Tuning a nanobody against a DUF4325 protein

The surface this nanobody covers is a mixed one: strands bearing hydrophobic and acidic side chains, the edge of a helix, and an acidic tail that ends in phenylalanine. It belongs to a DUF4325 domain-containing protein from Sphingobacteriaceae. All structures and outcomes here come from computational prediction, and none has been tested experimentally.

Target: MQEQTIIKVNLSDGDKLSLYKELVQNLDKITALLVGYHFKSRGRVINVSVIESSVEFIKPLMATFMVQYTIGQFNACADVDFTEAATMEMLVDINLEKAEAVITGEYIPEREPDEF

Starting nanobody: QVQLQESGGGLVQAGGSLRLSCAASGTIGSFKSAGWYRQAPGKEREFVATINFDGSTNYADSVKGRFTISRDNAKNTVYLQMNSLKPEDTAVYYCAVRVSFFRGTAYWGQGTQVTVSS

The two are predicted to dock like this:
Amino acid sequence: MQEQTIIKVNLSDGDKLSLYKELVQNLDKITALLVGYHFKSRGRVINVSVIESSVEFIKPLMATFMVQYTIGQFNACADVDFTEAATMEMLVDINLEKAEAVITGEYIPEREPDEF
Amino acid sequence: QVQLQESGGGLVQAGGSLRLSCAASGTIGSFKSAGWYRQAPGKEREFVATINFDGSTNYADSVKGRFTISRDNAKNTVYLQMNSLKPEDTAVYYCAVRVSFFRGTAYWGQGTQVTVSS
Repeated sequence: MQEQTIIKVNLSDGDKLSLYKELVQNLDKITALLVGYHFKSRGRVINVSVIESSVEFIKPLMATFMVQYTIGQFNACADVDFTEAATMEMLVDINLEKAEAVITGEYIPEREPDEF
Repeated sequence: QVQLQESGGGLVQAGGSLRLSCAASGTIGSFKSAGWYRQAPGKEREFVATINFDGSTNYADSVKGRFTISRDNAKNTVYLQMNSLKPEDTAVYYCAVRVSFFRGTAYWGQGTQVTVSS
């Protein structure tokens, strides 16, 4: 599976700080993207943040960044919370003409390889 | 560049327990998956346990019910809890981690010796 979303951005160029600020303004969409990875396992996505130092342009209008978040699971019988830290590397592809960016999460195969 | 540090191996009497740890450095993200393998002298390396992206686990039949794989993503560490150890479990234990499915990149530890005496 691979999840993606489109965000509205107001960028004049490809500087890291401006992109970081736009990503933070769109944390709701980034959170929704992450929910797609954890919905089938009933994982609740909370505490989503963008790691500012991870924002790195690989091309003029294309960057990578890392989000950190928590996956929560609730046991209805015991009312016991289980949480686990997680990260996701993301690709952002900026279209200045449309004032949009496409954010793509990592590819996770439905069946993981048996061997390392 | 990811580097793995294994620990927790040693000598233990049959019926005893050990906990192996495998900590990674050189990455800012959590593992996508991890596993444990073992190799006894003169034998092929064999699968022991894996933990997948979604947290599901797989075990070799020879260790089911005795061994438990787990992870702590905040510490970039994977564990193997080994209970009810048998002399047949004597081997060098290797951890492996996958940091990306797209690049197919996996990293291996140098191994830790586990010796189970009668």

Numbering is sequential along each chain and follows no antibody scheme. At the outset, the nanobody's CDR1 loop meets target Met66, Thr87 and Glu106, CDR2 lies near target Ile108 and Glu112, and CDR3 and the framework surround target Phe116. Each candidate adds mutations to the running best nanobody and is compared with it.

The first candidate, p.Val97Ile, has weaker predicted binding. Val97 in CDR3 only grazes target Phe116, and the variant cannot be placed reliably, so the contacts offer no explanation. The starting design stays.

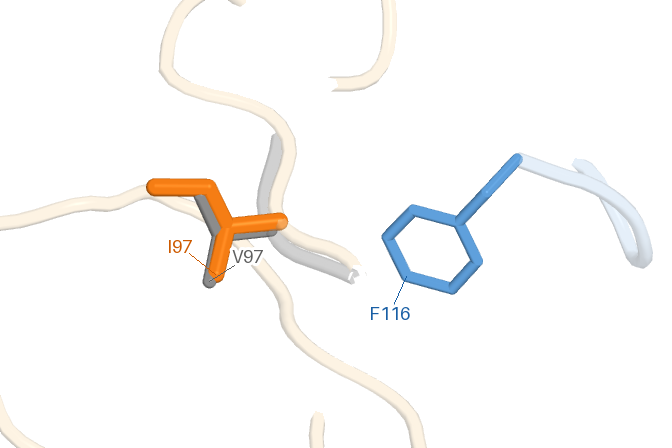
Close-up of p.Val97Ile by target Phe116, overlaid on the earlier pose, with the old side chain gray, the new one orange and the target blue. Dashes in these pictures mark polar contacts in a single prediction; the discussion ignores those that don't recur across predictions.

Combining p.Ile28Glu, p.Phe53Ser and p.Ala96Ser is predicted to be damaging. Ile28 rests on target Met66, Phe53 on target His38, Met88 and Ile108, and Ala96 on target Phe116. Making all three polar may strip away useful hydrophobic surface, though the variant's pose is too uncertain to tell.

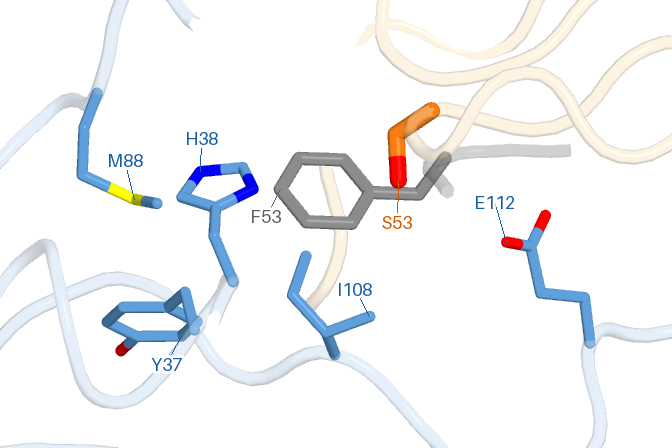
p.Phe53Ser overlaid on the earlier pose, with target His38, Met88 and Ile108.

With p.Lys32Arg, p.Asp54Met and p.Asn58Arg, predicted affinity increases greatly. In CDR1, Arg32 keeps lysine's salt bridge to target Glu106, adds hydrogen bonds to target Thr87 and touches target Met66. In CDR2, Asp54 only brushed target Glu112, whereas Met54 settles against target His38 and Ile108. Position 58, previously free, now forms a salt bridge to target Asp114, despite the like charge of target Arg111 nearby. Removing an acid and adding a base plausibly suits this acidic surface, but the credit cannot be divided. All three carry forward.

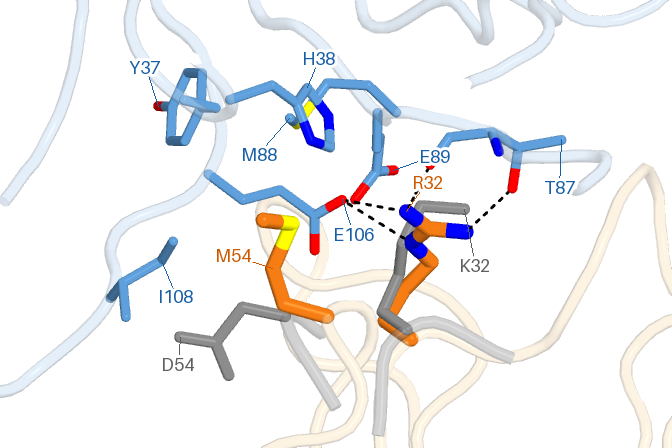
p.Lys32Arg and p.Asp54Met near target His38, Thr87, Glu106 and Ile108, with the old binder overlaid on the new pose.

Next come p.Arg58Leu and p.Phe102Ile, and predicted binding is weaker. Leu58 still touches the target's tail but loses its polar bonds there. In CDR3, Phe102 spreads across target Thr64, Glu89, Met90, Leu91, Gly105 and Glu106, while the smaller isoleucine lets go of Met90, Gly105 and Glu106. Either loss could matter.

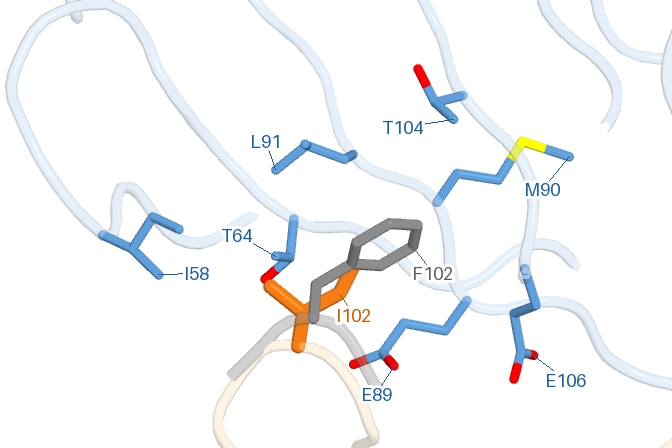
p.Phe102Ile beside target Thr64, Glu89, Met90 and Leu91.

The pair p.Arg32Lys and p.Phe53Glu is predicted to be very harmful. Lys32 retains the salt bridge but not arginine's bonds to target Thr87. Glu53 gives up the ring's contacts with target Met88 and Ile108 and sits near target Glu106, where the two acids probably repel.

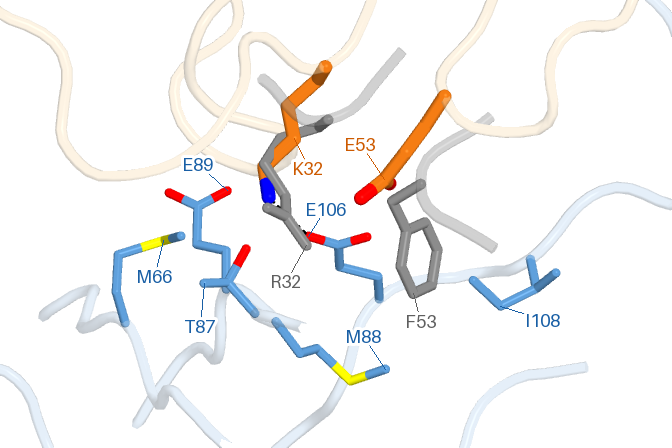
p.Arg32Lys and p.Phe53Glu with target Thr87, Met88, Glu106 and Ile108.

On its own, p.Ser30Phe is predicted to be advantageous. Ser30 in CDR1 now only skims target Thr87. Phenylalanine lies along target Ala85, Ala86 and Thr87 and makes a backbone hydrogen bond to Thr87. Those small side chains seem to leave room for a broad ring. Phe30 joins the running best.

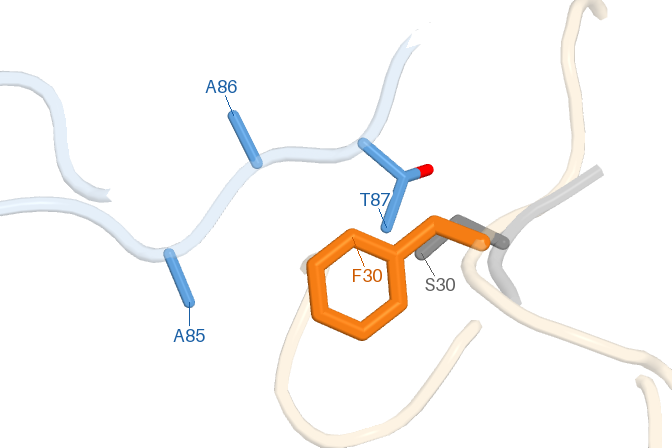
p.Ser30Phe beside target Ala85, Ala86 and Thr87.

Predicted affinity decreases sharply with p.Arg32His, p.Val99Glu and p.Ser100Glu. No dependable pose emerges. Histidine is probably too short to replace Arg32, and the new CDR3 acids may be unwelcome: Val99 lies just beside target Met66, and Ser100 hydrogen-bonds to target Glu89, itself negative.

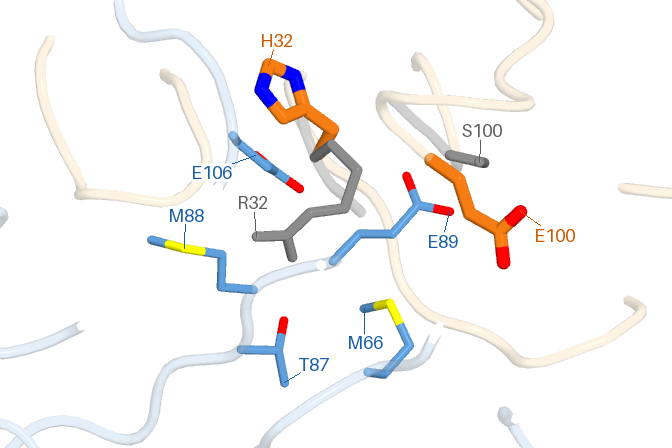
p.Arg32His and p.Ser100Glu with target Thr87, Glu89 and Glu106.

For p.Ala34Trp with p.Gly35Phe, predicted binding is much weaker. Both original CDR1 residues are tiny and lightly touch target Phe116. Phe35 reaches target Glu115 and Phe116, but Trp34 finds no lasting partner, and the nanobody shifts, pulling Ile28 off target Ile51 and Ser54. The added bulk probably does not fit.

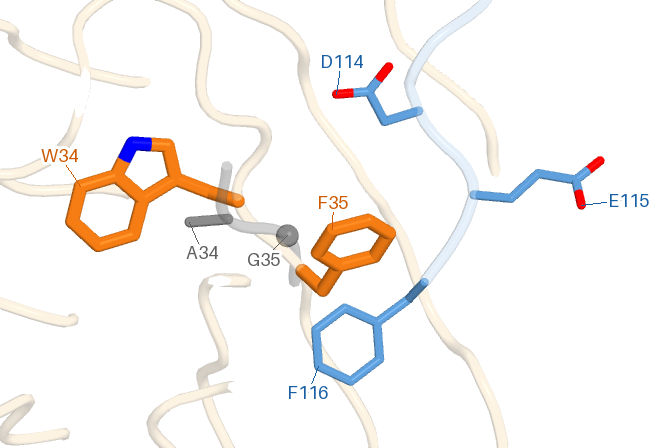
p.Gly35Phe and p.Ala34Trp near target Asp114, Glu115 and Phe116.

Together, p.Phe30Ile, p.Ser33Asn and p.Phe102Tyr are predicted to be highly damaging. Ile30 loses target Ala85 and the backbone bond to target Thr87, while position 33 remains marginal to the interface. Tyr102 gains hydrogen bonds to the backbone of target Thr104 and Gly105 but loses packing against target Gly105 and Glu106. New hydrogen bonds do not guarantee a better design.

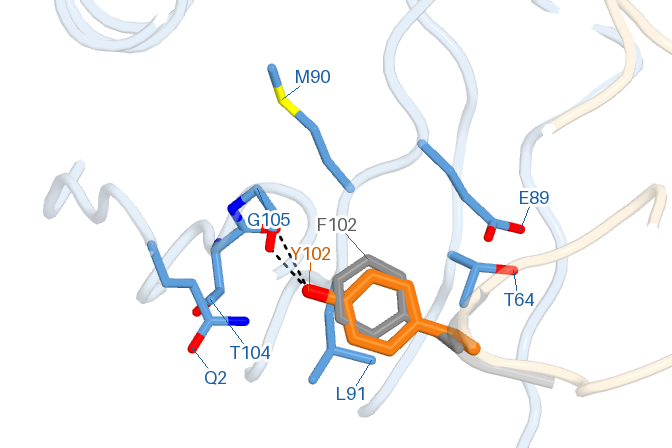
p.Phe102Tyr among target Glu89, Leu91, Thr104 and Gly105.

The single mutation p.Arg98Met makes predicted binding far weaker. Arg98 in CDR3 leans on target Phe116, and methionine makes no persistent contact. Bonds elsewhere also go, including that from nanobody Tyr37 to target Asp114. Arginine's flat, positive end may suit an aromatic ring in an acidic tail.

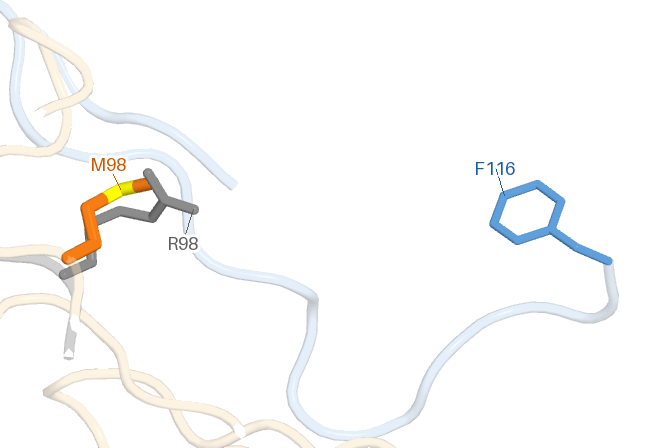
p.Arg98Met beside target Phe116.

With p.Phe30Leu, predicted affinity decreases. Leucine keeps target Ala86 and Thr87, including the backbone bond, but no longer reaches target Ala85. This suggests that the ring's breadth matters as well as its hydrophobicity.

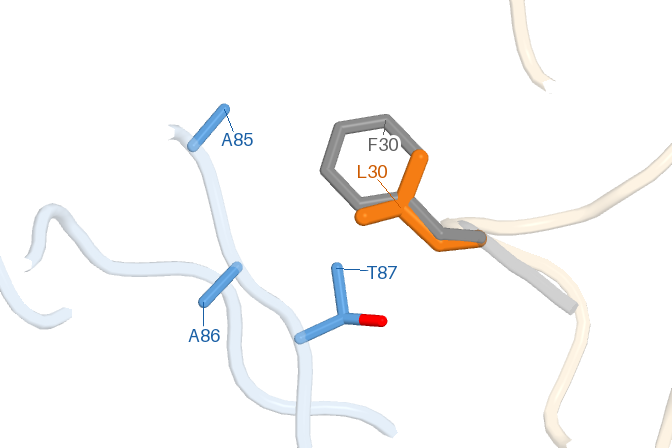
p.Phe30Leu alongside target Ala85, Ala86 and Thr87.

The reversion p.Arg58Asn is predicted to be tolerated, with essentially no change. Asparagine gives up the salt bridge to target Asp114, keeps a bond to the backbone of target Glu112, and hydrogen-bonds to target Arg111 where arginine brought a like charge. These effects may cancel. The running best keeps Arg58.

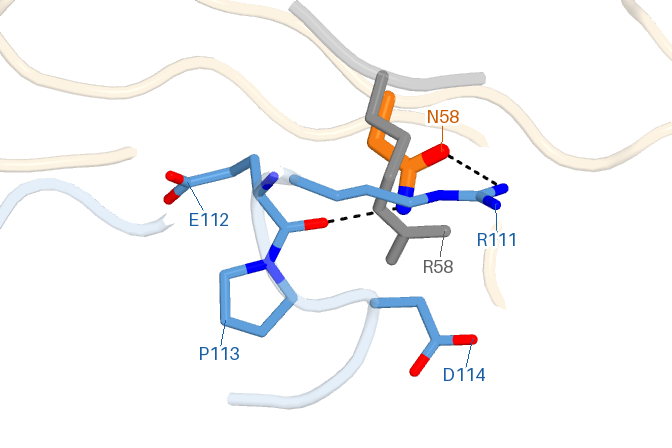
p.Arg58Asn with target Arg111, Glu112 and Asp114.

Taken alone, p.Phe102Asn is predicted to be severely harmful. The model can no longer position the nanobody with confidence. A small polar amide presumably cannot replace the ring's wide footprint around target Met90 and Leu91.

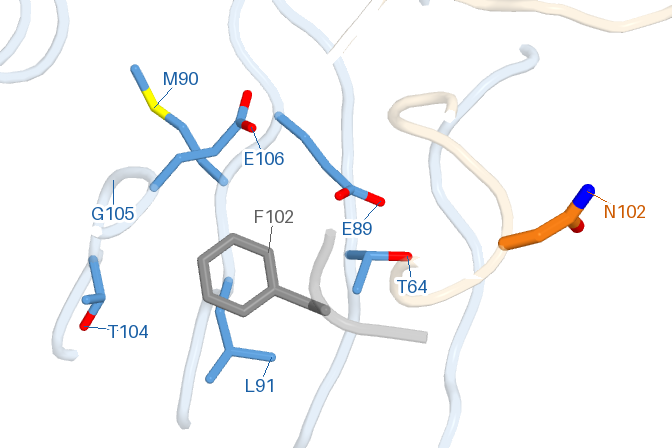
p.Phe102Asn overlaid on the earlier pose, with target Thr64, Met90 and Leu91.

After p.Ile28Asp, predicted binding is much weaker. Ile28 in CDR1 nestles against target Ile51 and Ser54. Aspartate stays by Ser54 and hydrogen-bonds to target Ser53 but loses Ile51, and nanobody Phe30 loses its backbone bond. The hydrophobic contact appears to be worth more than the polar one.

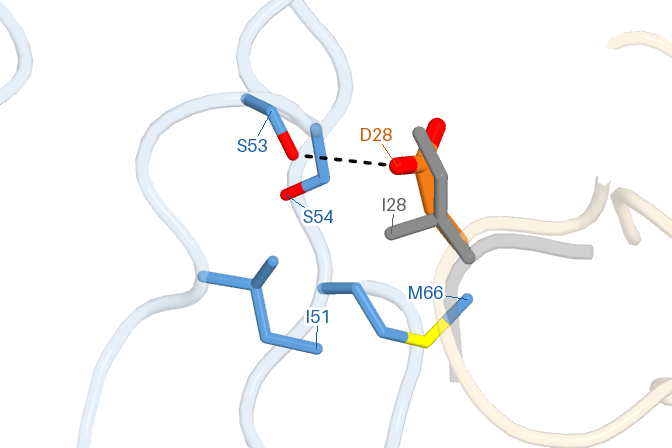
p.Ile28Asp near target Ile51, Ser53 and Ser54.

The combination of p.Tyr59Met in CDR2 and p.Thr105Leu in CDR3 is predicted to be helpful. Neither position engages the target before or after, and nanobody Arg103 even loses a hydrogen bond to target Thr64, so the contacts do not explain the gain. Both mutations enter the running best.

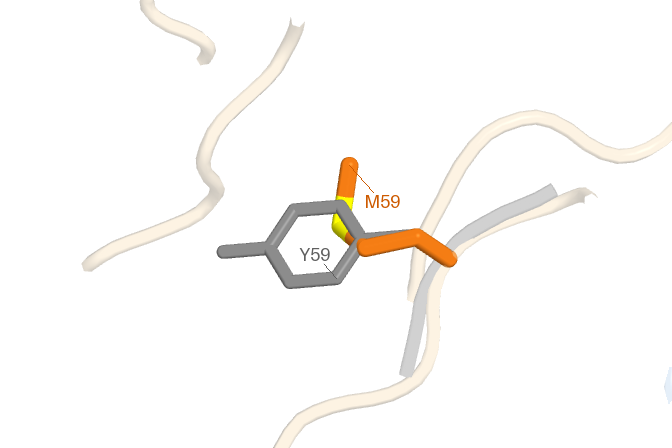
p.Tyr59Met, with no target residue close enough to draw.

Predicted affinity decreases steeply with p.Arg98Tyr, p.Ser100Asp and p.Phe102Pro, and the pose becomes unreliable. The arginine against target Phe116 is gone, an acid replaces the serine bonded to target Glu89, and proline lacks both Phe102's aromatic ring and a backbone NH. Any of these could be responsible.

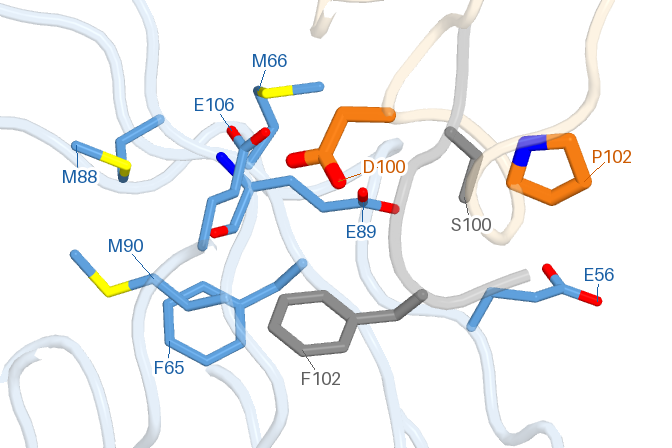
p.Phe102Pro and p.Ser100Asp overlaid on the earlier pose, near target Glu89, Met90 and Glu106.

The set p.Ile28Lys, p.Phe30Ile and p.Ser100Gly gives far weaker predicted binding. Lys28 loses target Ile51, Gly100 loses the hydrogen bond to target Glu89, and nanobody Arg32 comes away from target Thr87. Ile30 keeps phenylalanine's contacts this time, so the trouble may lie elsewhere.

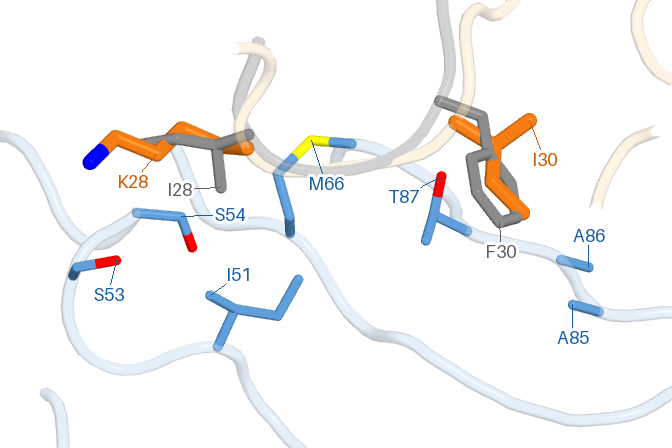
p.Phe30Ile and p.Ile28Lys with target Ile51, Ser54, Ala85 and Thr87.

Introducing p.Arg32Phe, p.Phe101Leu and p.Phe102Leu is predicted to be very damaging. No trustworthy placement is found. Phenylalanine cannot supply Arg32's polar bonds, and the leucines may cover too little of the surface around target Leu91, Glu106 and Tyr107, where the CDR3 rings lie.

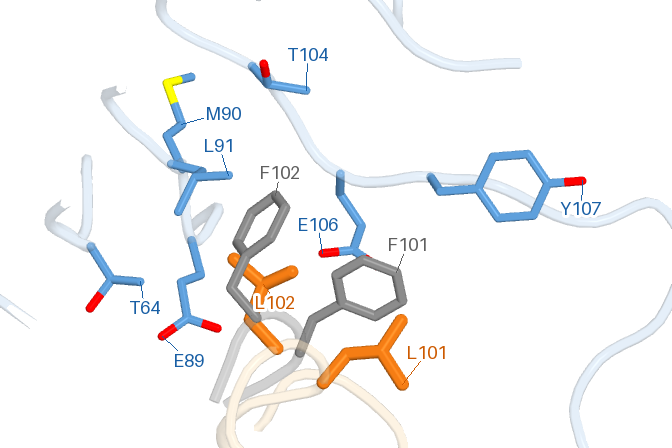
p.Phe102Leu and p.Phe101Leu near target Leu91, Glu106 and Tyr107.

With p.Phe30Arg and p.Arg32Lys, predicted binding is far weaker, and the complex is too uncertain to interpret. A charged side chain may fit poorly over target Ala85 and Ala86, and lysine at 32 has lacked arginine's bonds to target Thr87 in earlier poses.

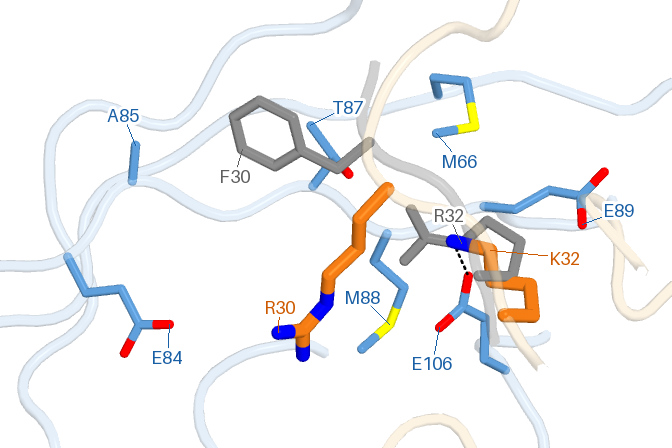
p.Arg32Lys and p.Phe30Arg with target Ala85, Thr87 and Glu106.

The best design overall carries p.Ser30Phe, p.Lys32Arg, p.Asp54Met, p.Asn58Arg, p.Tyr59Met and p.Thr105Leu. Its predicted binding is far stronger than that of the start, and its interface is modelled with confidence.

Final nanobody: QVQLQESGGGLVQAGGSLRLSCAASGTIGFFRSAGWYRQAPGKEREFVATINFMGSTRMADSVKGRFTISRDNAKNTVYLQMNSLKPEDTAVYYCAVRVSFFRGLAYWGQGTQVTVSS

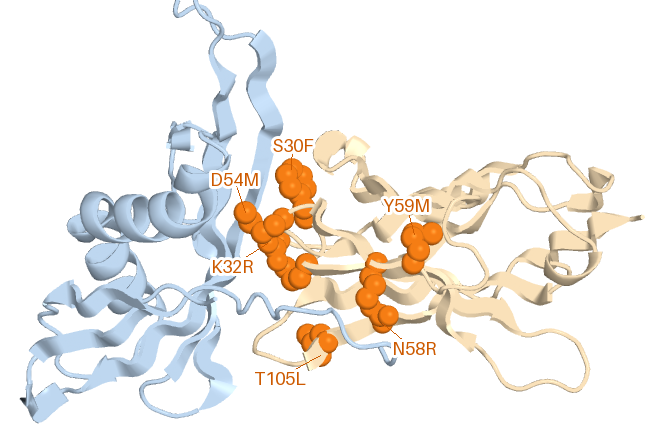
The final complex, with the target pale blue, the nanobody pale orange and side chains that differ from the start as orange spheres.

The predictions favor broad hydrophobic cover with well-placed arginines. Single mutations give the clearest support to four nanobody residues: Ile28 against target Ile51, Phe30 along target Ala85 to Thr87, Arg98 on target Phe116, and Phe102 around target Met90 and Leu91. Combined mutations suggest keeping Arg32 to link target Thr87 and Glu106, hydrophobic Phe53 and Met54 by target Ile108, and Ser100 and Phe101 along target Glu89. Position 58 accepts arginine or asparagine, while Met59 and Leu105 are favored as a pair for unclear reasons.

The predictions argue against shrinking the phenylalanines, adding bulk at nanobody positions 34 and 35 or at 97, putting a charge at 28, and placing acids near the target's Glu89 and Glu106.